# Nanobody interface with a MarR family transcriptional regulator

The target was a MarR family transcriptional regulator from Bacillales.

Target sequence: MGAWGTGLYDDDTTCDVRDEFLEYFLAGHTAEEATKAILAEYEEEFSLDEDLEVLSLVYIGLAGIQIKKKCLLDHVRQTTIACIDKGADLELWEEAEKKDYQERKEILLQFKQKLIAYK

Starting nanobody, numbered sequentially along the chain: EVQLVESGGGVVQPGGSLRLSCAASGFTSKAYVMYWYRQAAGIERELIAAIRLLDRTYYVDSVKGRFTISRDNSENTMYLQMNSLRAEDTGLYYCARGPIGYPAMEISISRIQSWGQGTLVTVSS

Folding the sequences together gives this model.
Amino acid sequence: MGAWGTGLYDDDTTCDVRDEFLEYFLAGHTAEEATKAILAEYEEEFSLDEDLEVLSLVYIGLAGIQIKKKCLLDHVRQTTIACIDKGADLELWEEAEKKDYQERKEILLQFKQKLIAYK
Amino acid sequence: EVQLVESGGGVVQPGGSLRLSCAASGFTSKAYVMYWYRQAAGIERELIAAIRLLDRTYYVDSVKGRFTISRDNSENTMYLQMNSLRAEDTGLYYCARGPIGYPAMEISISRIQSWGQGTLVTVSS
Repeated sequence: MGAWGTGLYDDDTTCDVRDEFLEYFLAGHTAEEATKAILAEYEEEFSLDEDLEVLSLVYIGLAGIQIKKKCLLDHVRQTTIACIDKGADLELWEEAEKKDYQERKEILLQFKQKLIAYK
Repeated sequence: EVQLVESGGGVVQPGGSLRLSCAASGFTSKAYVMYWYRQAAGIERELIAAIRLLDRTYYVDSVKGRFTISRDNSENTMYLQMNSLRAEDTGLYYCARGPIGYPAMEISISRIQSWGQGTLVTVSS
């Protein structure tokens, strides 16, 4: 269980995506198969053009677990970096305390560096 | 402007049913965690149910199996179907909007962004 904080897995969406990916992966599916299934579920109702904040969380959830399992897909990596460059979910934090907004922003930038440095 | 308007409260006998509605405006509710809270006399508001992304639902134990939260995203409206009502379900029922990226059932009430005015449910024998 994550805390109510600024961390990558401190929200239900990133945690759901992580758990769903692991469920597919442990059942014998490839990272690509798991990713395709998860994205299809969310992209039925949400798009990057209109729902950047929602899909940023989905991609962050995928990218984080794929790094941990050493199977980060290039298109997940690139799309997550693009999401962070566009602001990711930071708009949702604009009404939060300034300290929390800055902390979330720093965590996202650190995650971006981790994505860039992958392999 | 964010607005939440509850309706559907009323007086009902024990064992009866009511359906509450929460009409949302000023935002698209499907992306947000939406809540039902209730407040009985002399008690703090208590969370009873939540609905979030992909219409995943959560309930506190005291209402599981009796209450169903749902929403119609085309109408931007959330519902609470209350069946098998009991006297202890009497209270003022509020809908509320939570943040997108927060754990739905672990939210502090101070993190609630917007509240409705409440609709009264009275279960009387």

All structures and binding effects were computed with a model, not measured.

## CDR3 and the target's N-terminal segment

Round 1 made the swaps Y102G, I109L and R111Y in the nanobody's CDR3. Y102 had rested against target W4, R111 had grazed it, and I109 had no lasting contact. The swaps appeared to impair predicted binding, so the starting design remained the reference, the best design so far. The pose shifted, with Y111 settling on target W4 and G102 only brushing it. Losing the ring at 102 may have cost more than the new ring returned.

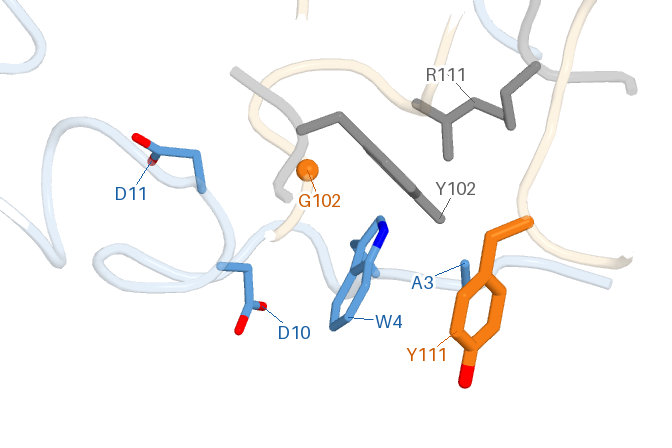
Y102G and R111Y near target W4 and D11, with old side chains gray, new ones orange and target residues blue. Each close-up shows one of several predicted models, with close polar atoms joined by dashes; the text follows the consensus of the predictions, so the two can differ.

Round 2 combined Y102G and I109L with V33T, at a CDR1 position that had no stable target contact. The predicted change in binding was a large decrease. No reliable pose emerged, possibly because nothing replaced the ring against target W4 this time, though V33T may also have mattered.

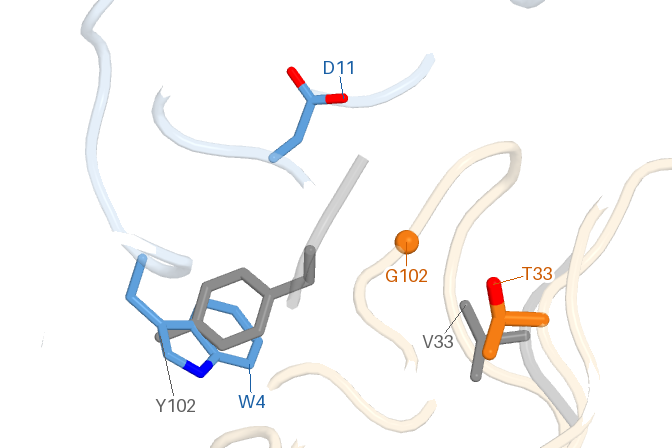
Y102G and V33T, shown with target W4 and D11.

Round 3 tried R52V in CDR2 with G101H and P103R in CDR3. R52 had formed salt bridges with target D12 and D16, G101 had skimmed target D11 and L57, and P103 had leaned on target W4. Seemingly, the variant's modelled affinity was far below the reference's. Its placement was uncertain, but removing a positive charge from two aspartates was a plausible cause.

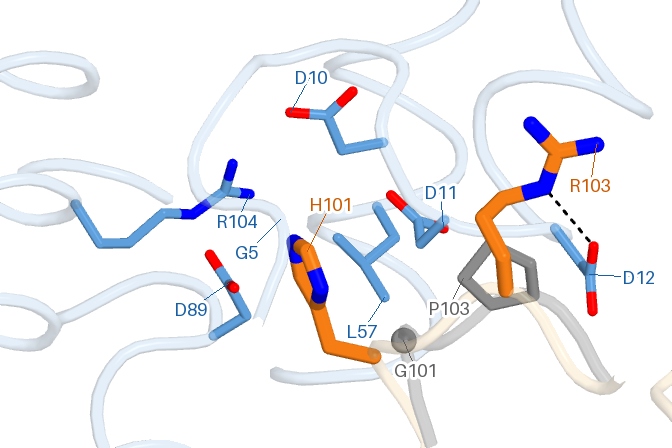
G101H and P103R near target D10, D11, D12 and L57.

Round 4 introduced G101I, Y102G and S108P in CDR3. Only Y102 had made a substantial contact, with target W4. The variant was predicted to associate more readily and became the reference. I101 nestled among target W4, L57, L92 and W93, the G102 backbone hydrogen-bonded to target D11, and P108 met target A3. Since Y102G had also featured in two losses, filling the hydrophobic patch with isoleucine seemed the likelier benefit, although no swap was isolated.

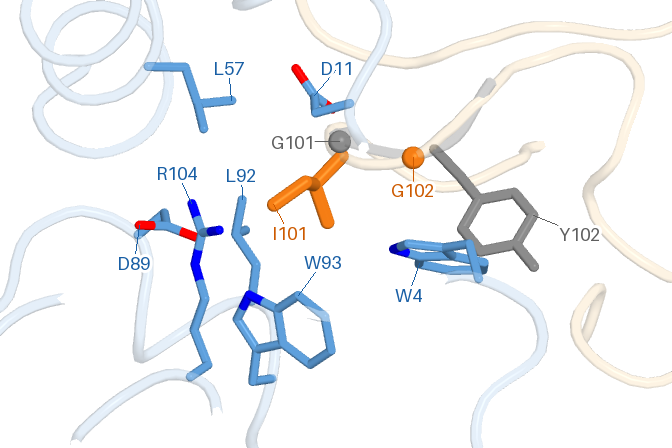
G101I and Y102G near target W4, D11, L57, L92 and W93.

## The acidic helices and the surroundings of target W4

Round 5 tested K30H, R56V and I100R, one in each CDR. K30 had touched target F46 and the E45 backbone, R56 had paired with target D16, E20 and E41, and I100 had lain against target L92. The set was worth a look because it sharply impaired predicted binding. No dependable pose was found. The swaps probably cost charge pairing while also pushing a charge toward a nonpolar surface.

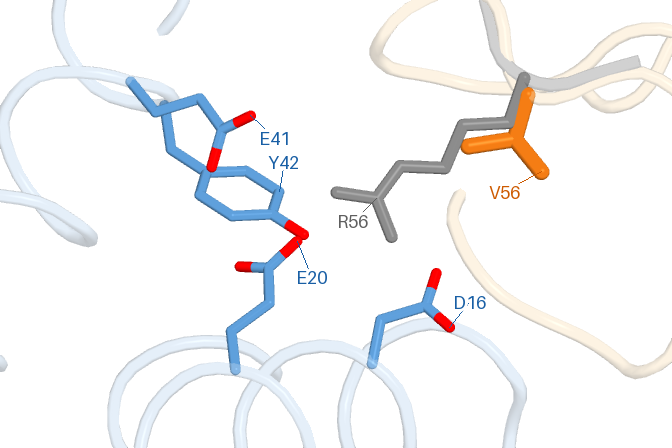
R56V laid onto the earlier pose, beside target D16, E20 and E41.

Round 6 paired Y58D in CDR2 with R111Y. Y58 had grazed target D12, and R111 by now lay on target W4. The pair appeared to improve predicted binding and was carried forward. Y111 contacted target W4 and A96 and hydrogen-bonded to target D100, while D58 had no regular partner. Binder K30 also gained a salt bridge to target E45. The contacts pointed to the tyrosine, whose ring and hydroxyl suit a mixed surface, without excluding a role for Y58D.

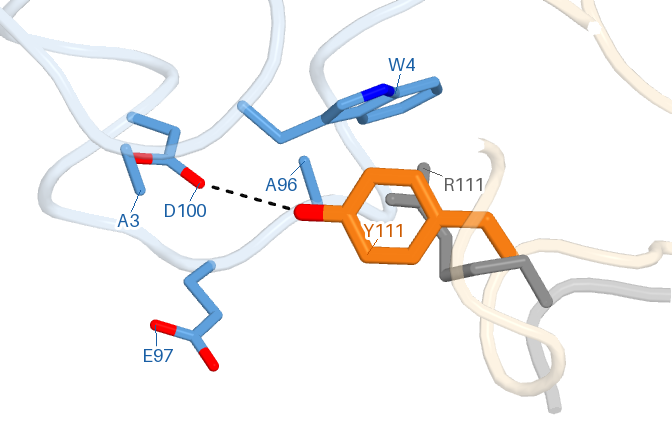
R111Y near target W4, A96 and D100.

Round 7 made L54Y in CDR2, along with P108E and Y111F. L54 had sat against target E41 and Y42, while P108 and Y111 both touched target W4. The computed effect on binding was a steep drop, with no trustworthy pose. Crowding at 54, another negative charge near an acidic target, or the missing hydroxyl could each have contributed.

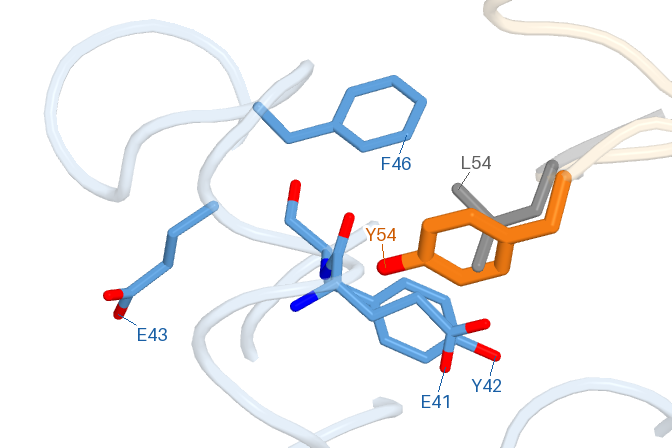
L54Y laid onto the earlier pose, beside target E41, Y42 and F46.

Round 8 tried R56S and Y111W, replacing the arginine with three salt bridges and the tyrosine bonded to target D100. Predicted affinity was seemingly much lower than the reference's, and the complex could not be placed reliably. Serine was probably too short, as well as lacking the charge, to engage the acidic cluster, though the bulkier tryptophan may have added to the loss.

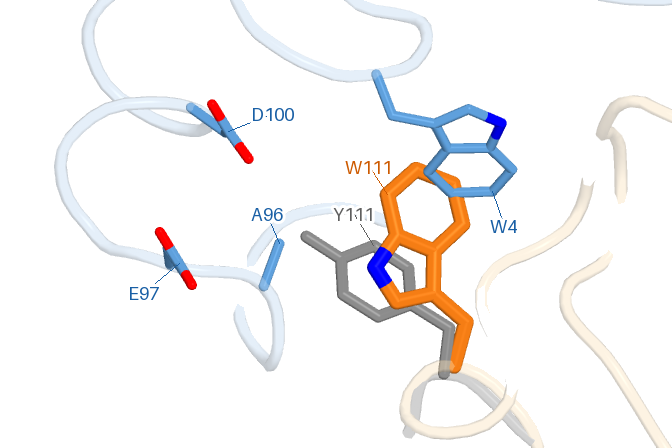
Y111W laid onto the earlier pose, beside target W4, A96 and D100.

Round 9 introduced G102N and Y111L. G102 had lightly touched target W4, G5 and D10 to D12, and Y111 had engaged target W4, A96 and D100. The variant was expected to associate about as readily as the reference, which was retained. N102 made only glancing contacts, and L111 just reached target A3. The tyrosine's contacts therefore seemed less important than round 6 had suggested.

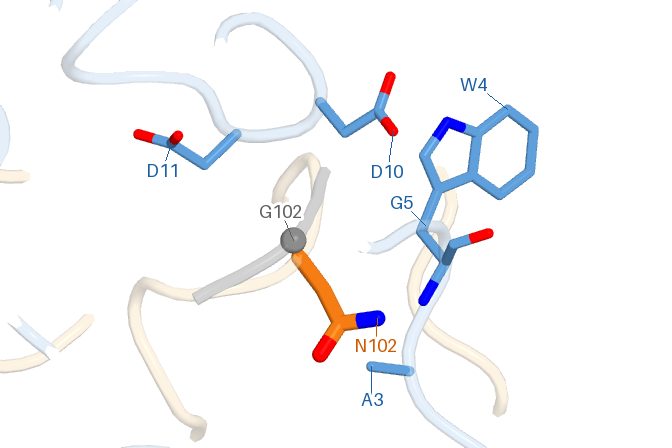
G102N near target A3, W4 and D11.

Round 10 replaced the same two residues through G102E and Y111H. The pair was of interest because it left predicted binding about level, and the reference stayed. E102 brushed target G2 and D12, and H111 brushed target M1. Binder I107 and P108 came off target W4 as binder E106 settled against it, suggesting that the loop could trade contacts at this edge.

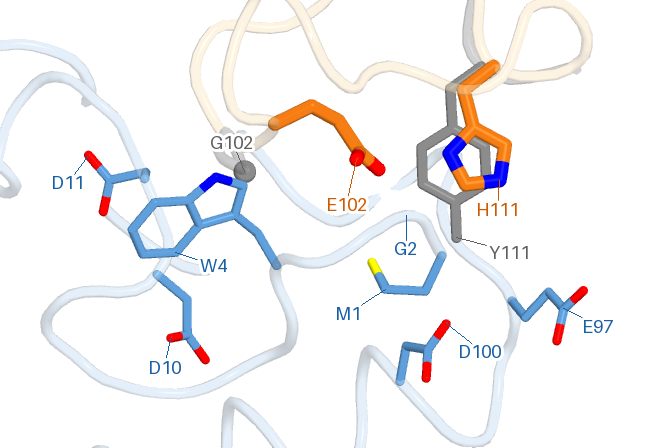
Y111H and G102E near target M1, G2 and W4.

## CDR2 and the patch around target L92 and W93

Round 11 tested L53S, I101L and P108V. L53 in CDR2 had contacted target T13 and F46, I101 target L92 and W93, and P108 target W4. The swaps appeared to weaken modelled binding greatly. S53 kept only target F46, V108 had no lasting contact, and binder I100 left target V54 and L57. L101 still reached the hydrophobic patch, so the loss may have come from looser packing around it.

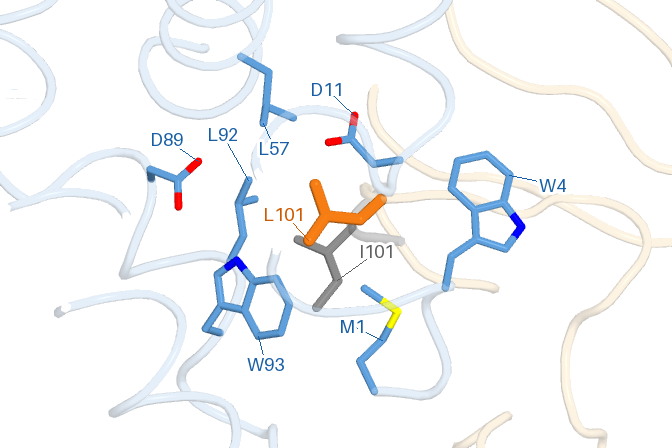
I101L near target D11, L57, L92 and W93.

Round 12 combined R56K with I101G. R56 had bridged target D16, E20 and E41, and I101 had covered target L92 and W93. The predicted change in binding was a decrease. K56 paired only with target D16, and G101 scarcely reached the patch. Lysine apparently could not span the acids as arginine's broad guanidinium group had, and glycine offered no side chain to bury, but the two costs were not separated.

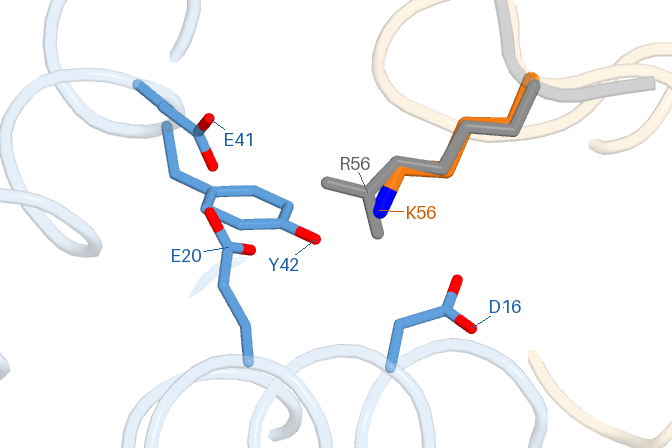
R56K near target D16, E20 and E41.

Round 13 made L54R, P103I and I107W. L54 had rested on target E41 and Y42, and P103 and I107 in CDR3 on target W4. Seemingly, computed affinity fell far below the reference's. With no credible pose, contacts could not explain the result, although both variants that replaced L54 had now fared badly.

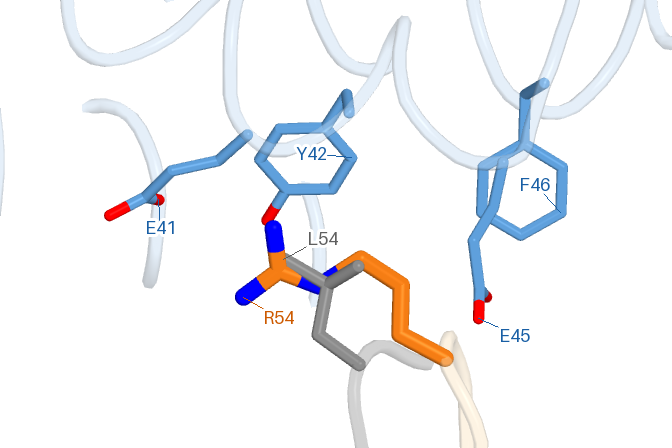
L54R near target E41, Y42, E45 and F46.

Round 14 tried K30N, R56V and I107L. K30 had paired with target E45, R56 with its three target acids, and I107 had touched target W4. The variant was predicted to associate far less readily than the reference and had no well-defined pose. As in round 5, stripping two positive charges from an acidic interface was the likely reason.

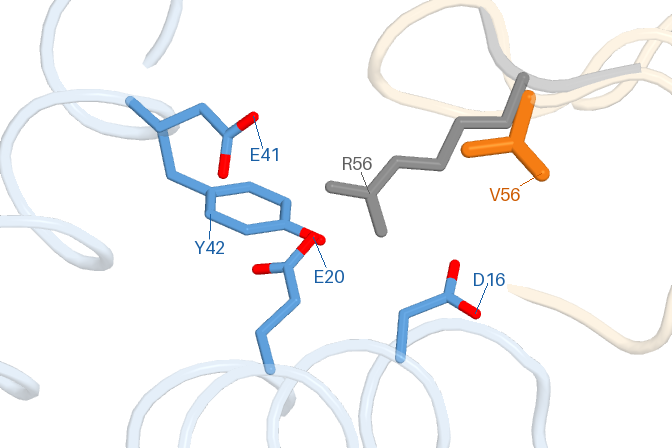
R56V laid onto the earlier pose, beside target D16, E20, E41 and Y42.

## CDR3 at target D10 to C15, and CDR1 at target E45

Round 15 introduced I101G, G102Y and P108G. I101 had lain on target L92 and W93, while G102 grazed target W4 and P108 pressed against it. The set deserved a look because it impaired predicted binding. Y102 regained target W4 and the G101 backbone hydrogen-bonded to it, but G108 had no steady partner. Restoring the starting residues at 101 and 102 apparently did not make up for the lost nonpolar contacts.

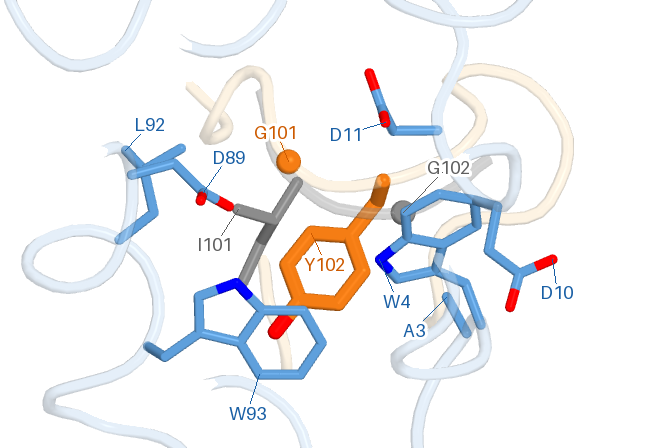
I101G and G102Y near target W4, L92 and W93.

Round 16 tested G102F, P103R and P108Y. Both prolines had rested on target W4, which G102 only brushed. The swaps appeared to improve predicted binding, and the variant became the reference. F102 lay against target W4 and made a backbone-to-backbone hydrogen bond with target D12. R103 ran along target D10, D11, D12 and C15, forming a salt bridge with D12, and Y108 met target A3. Phenylalanine may have taken over the tryptophan contact, freeing position 103 to engage the acids. P103R had also been in round 3, so that loss probably depended on the residues around it.

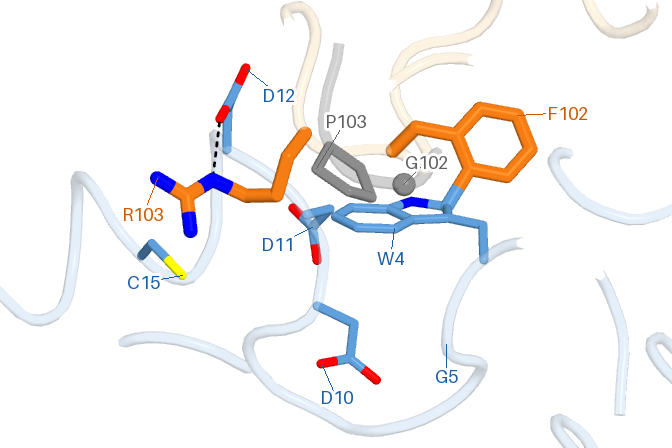
P103R and G102F near target W4, D10, D11, D12 and C15.

Round 17 paired K30D with R103W, replacing the salt-bridge partners of target E45 and D12, respectively. The expected change in binding was a large decrease, and no reliable pose was obtained. Neither new residue could form those bridges, and the aspartate may have been repelled by target E45.

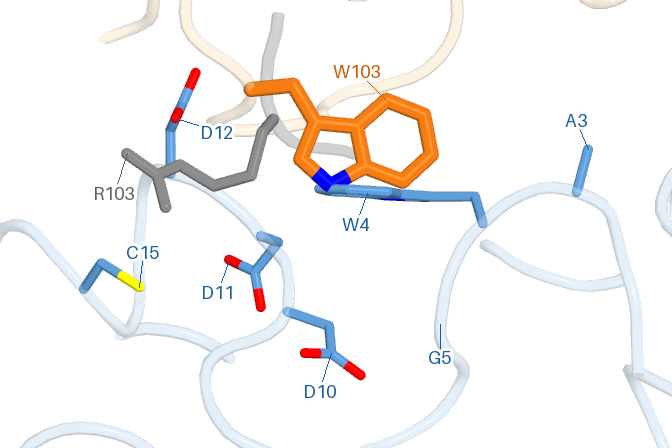
R103W laid onto the earlier pose, beside target D10, D11, D12 and C15.

Round 18 made K30V, I101V and R103M, changing the same two charged residues and the isoleucine on target L92 and W93. The variant's predicted affinity was seemingly far lower than the reference's. V30 hardly reached target E45, V101 contacted target D11 instead of the patch, and M103 lay along target D10 to D12 without a salt bridge. Lost charge pairing and a shorter hydrophobic side chain probably both counted.

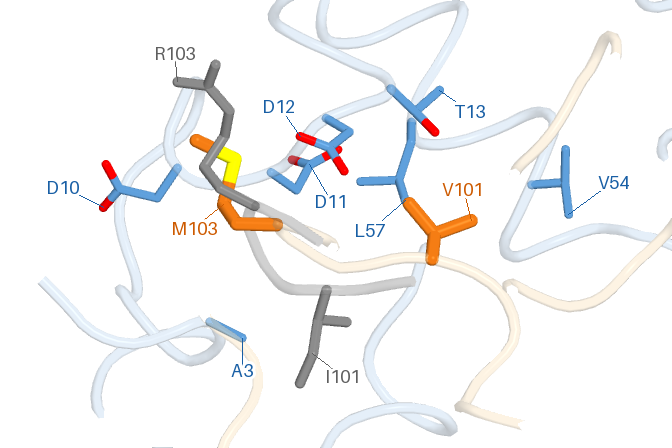
R103M and I101V near target D10, D11, D12 and L57.

## The whole interface

The best design came from round 16 and was predicted to bind far better than the start. It accumulated the swaps of rounds 4, 6 and 16, for a net change of Y58D, G101I, Y102F, P103R, S108Y and R111Y.

Final sequence: EVQLVESGGGVVQPGGSLRLSCAASGFTSKAYVMYWYRQAAGIERELIAAIRLLDRTDYVDSVKGRFTISRDNSENTMYLQMNSLRAEDTGLYYCARGPIIFRAMEIYISYIQSWGQGTLVTVSS

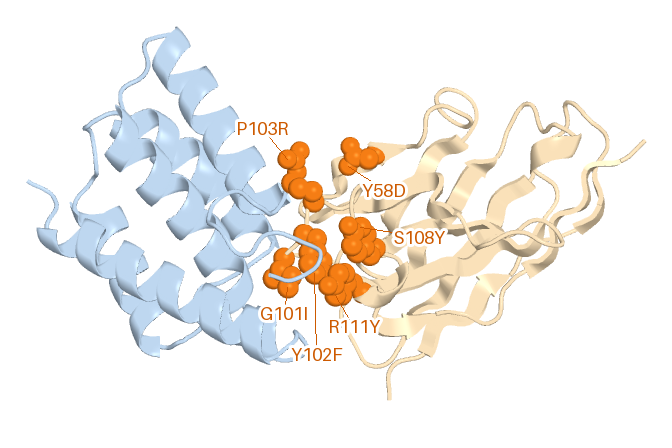
The final complex, with the target pale blue, the binder pale orange and side chains that differ from the start as orange spheres.

The predictions favored positive side chains facing the target's acids: K30 at target E45, R52 at target D12 and D16, R56 at target D16, E20 and E41, and R103 at target D12. They also favored aliphatic packing, with L53 on target T13 and F46, L54 on target E41 and Y42, and I100 and I101 across target V54, L57, L92 and W93. Aromatic F102 and Y108 suited target W4 and A3 alongside R103, although binder positions 102 and 111 had tolerated several kinds of side chain.

Because swaps always came in groups, each preference remained an inference. Overall, the predictions argued against removing or reversing the positive charges, substituting even lysine for R56, shrinking I101, or putting polar or charged side chains at binder positions 53, 54 and 100.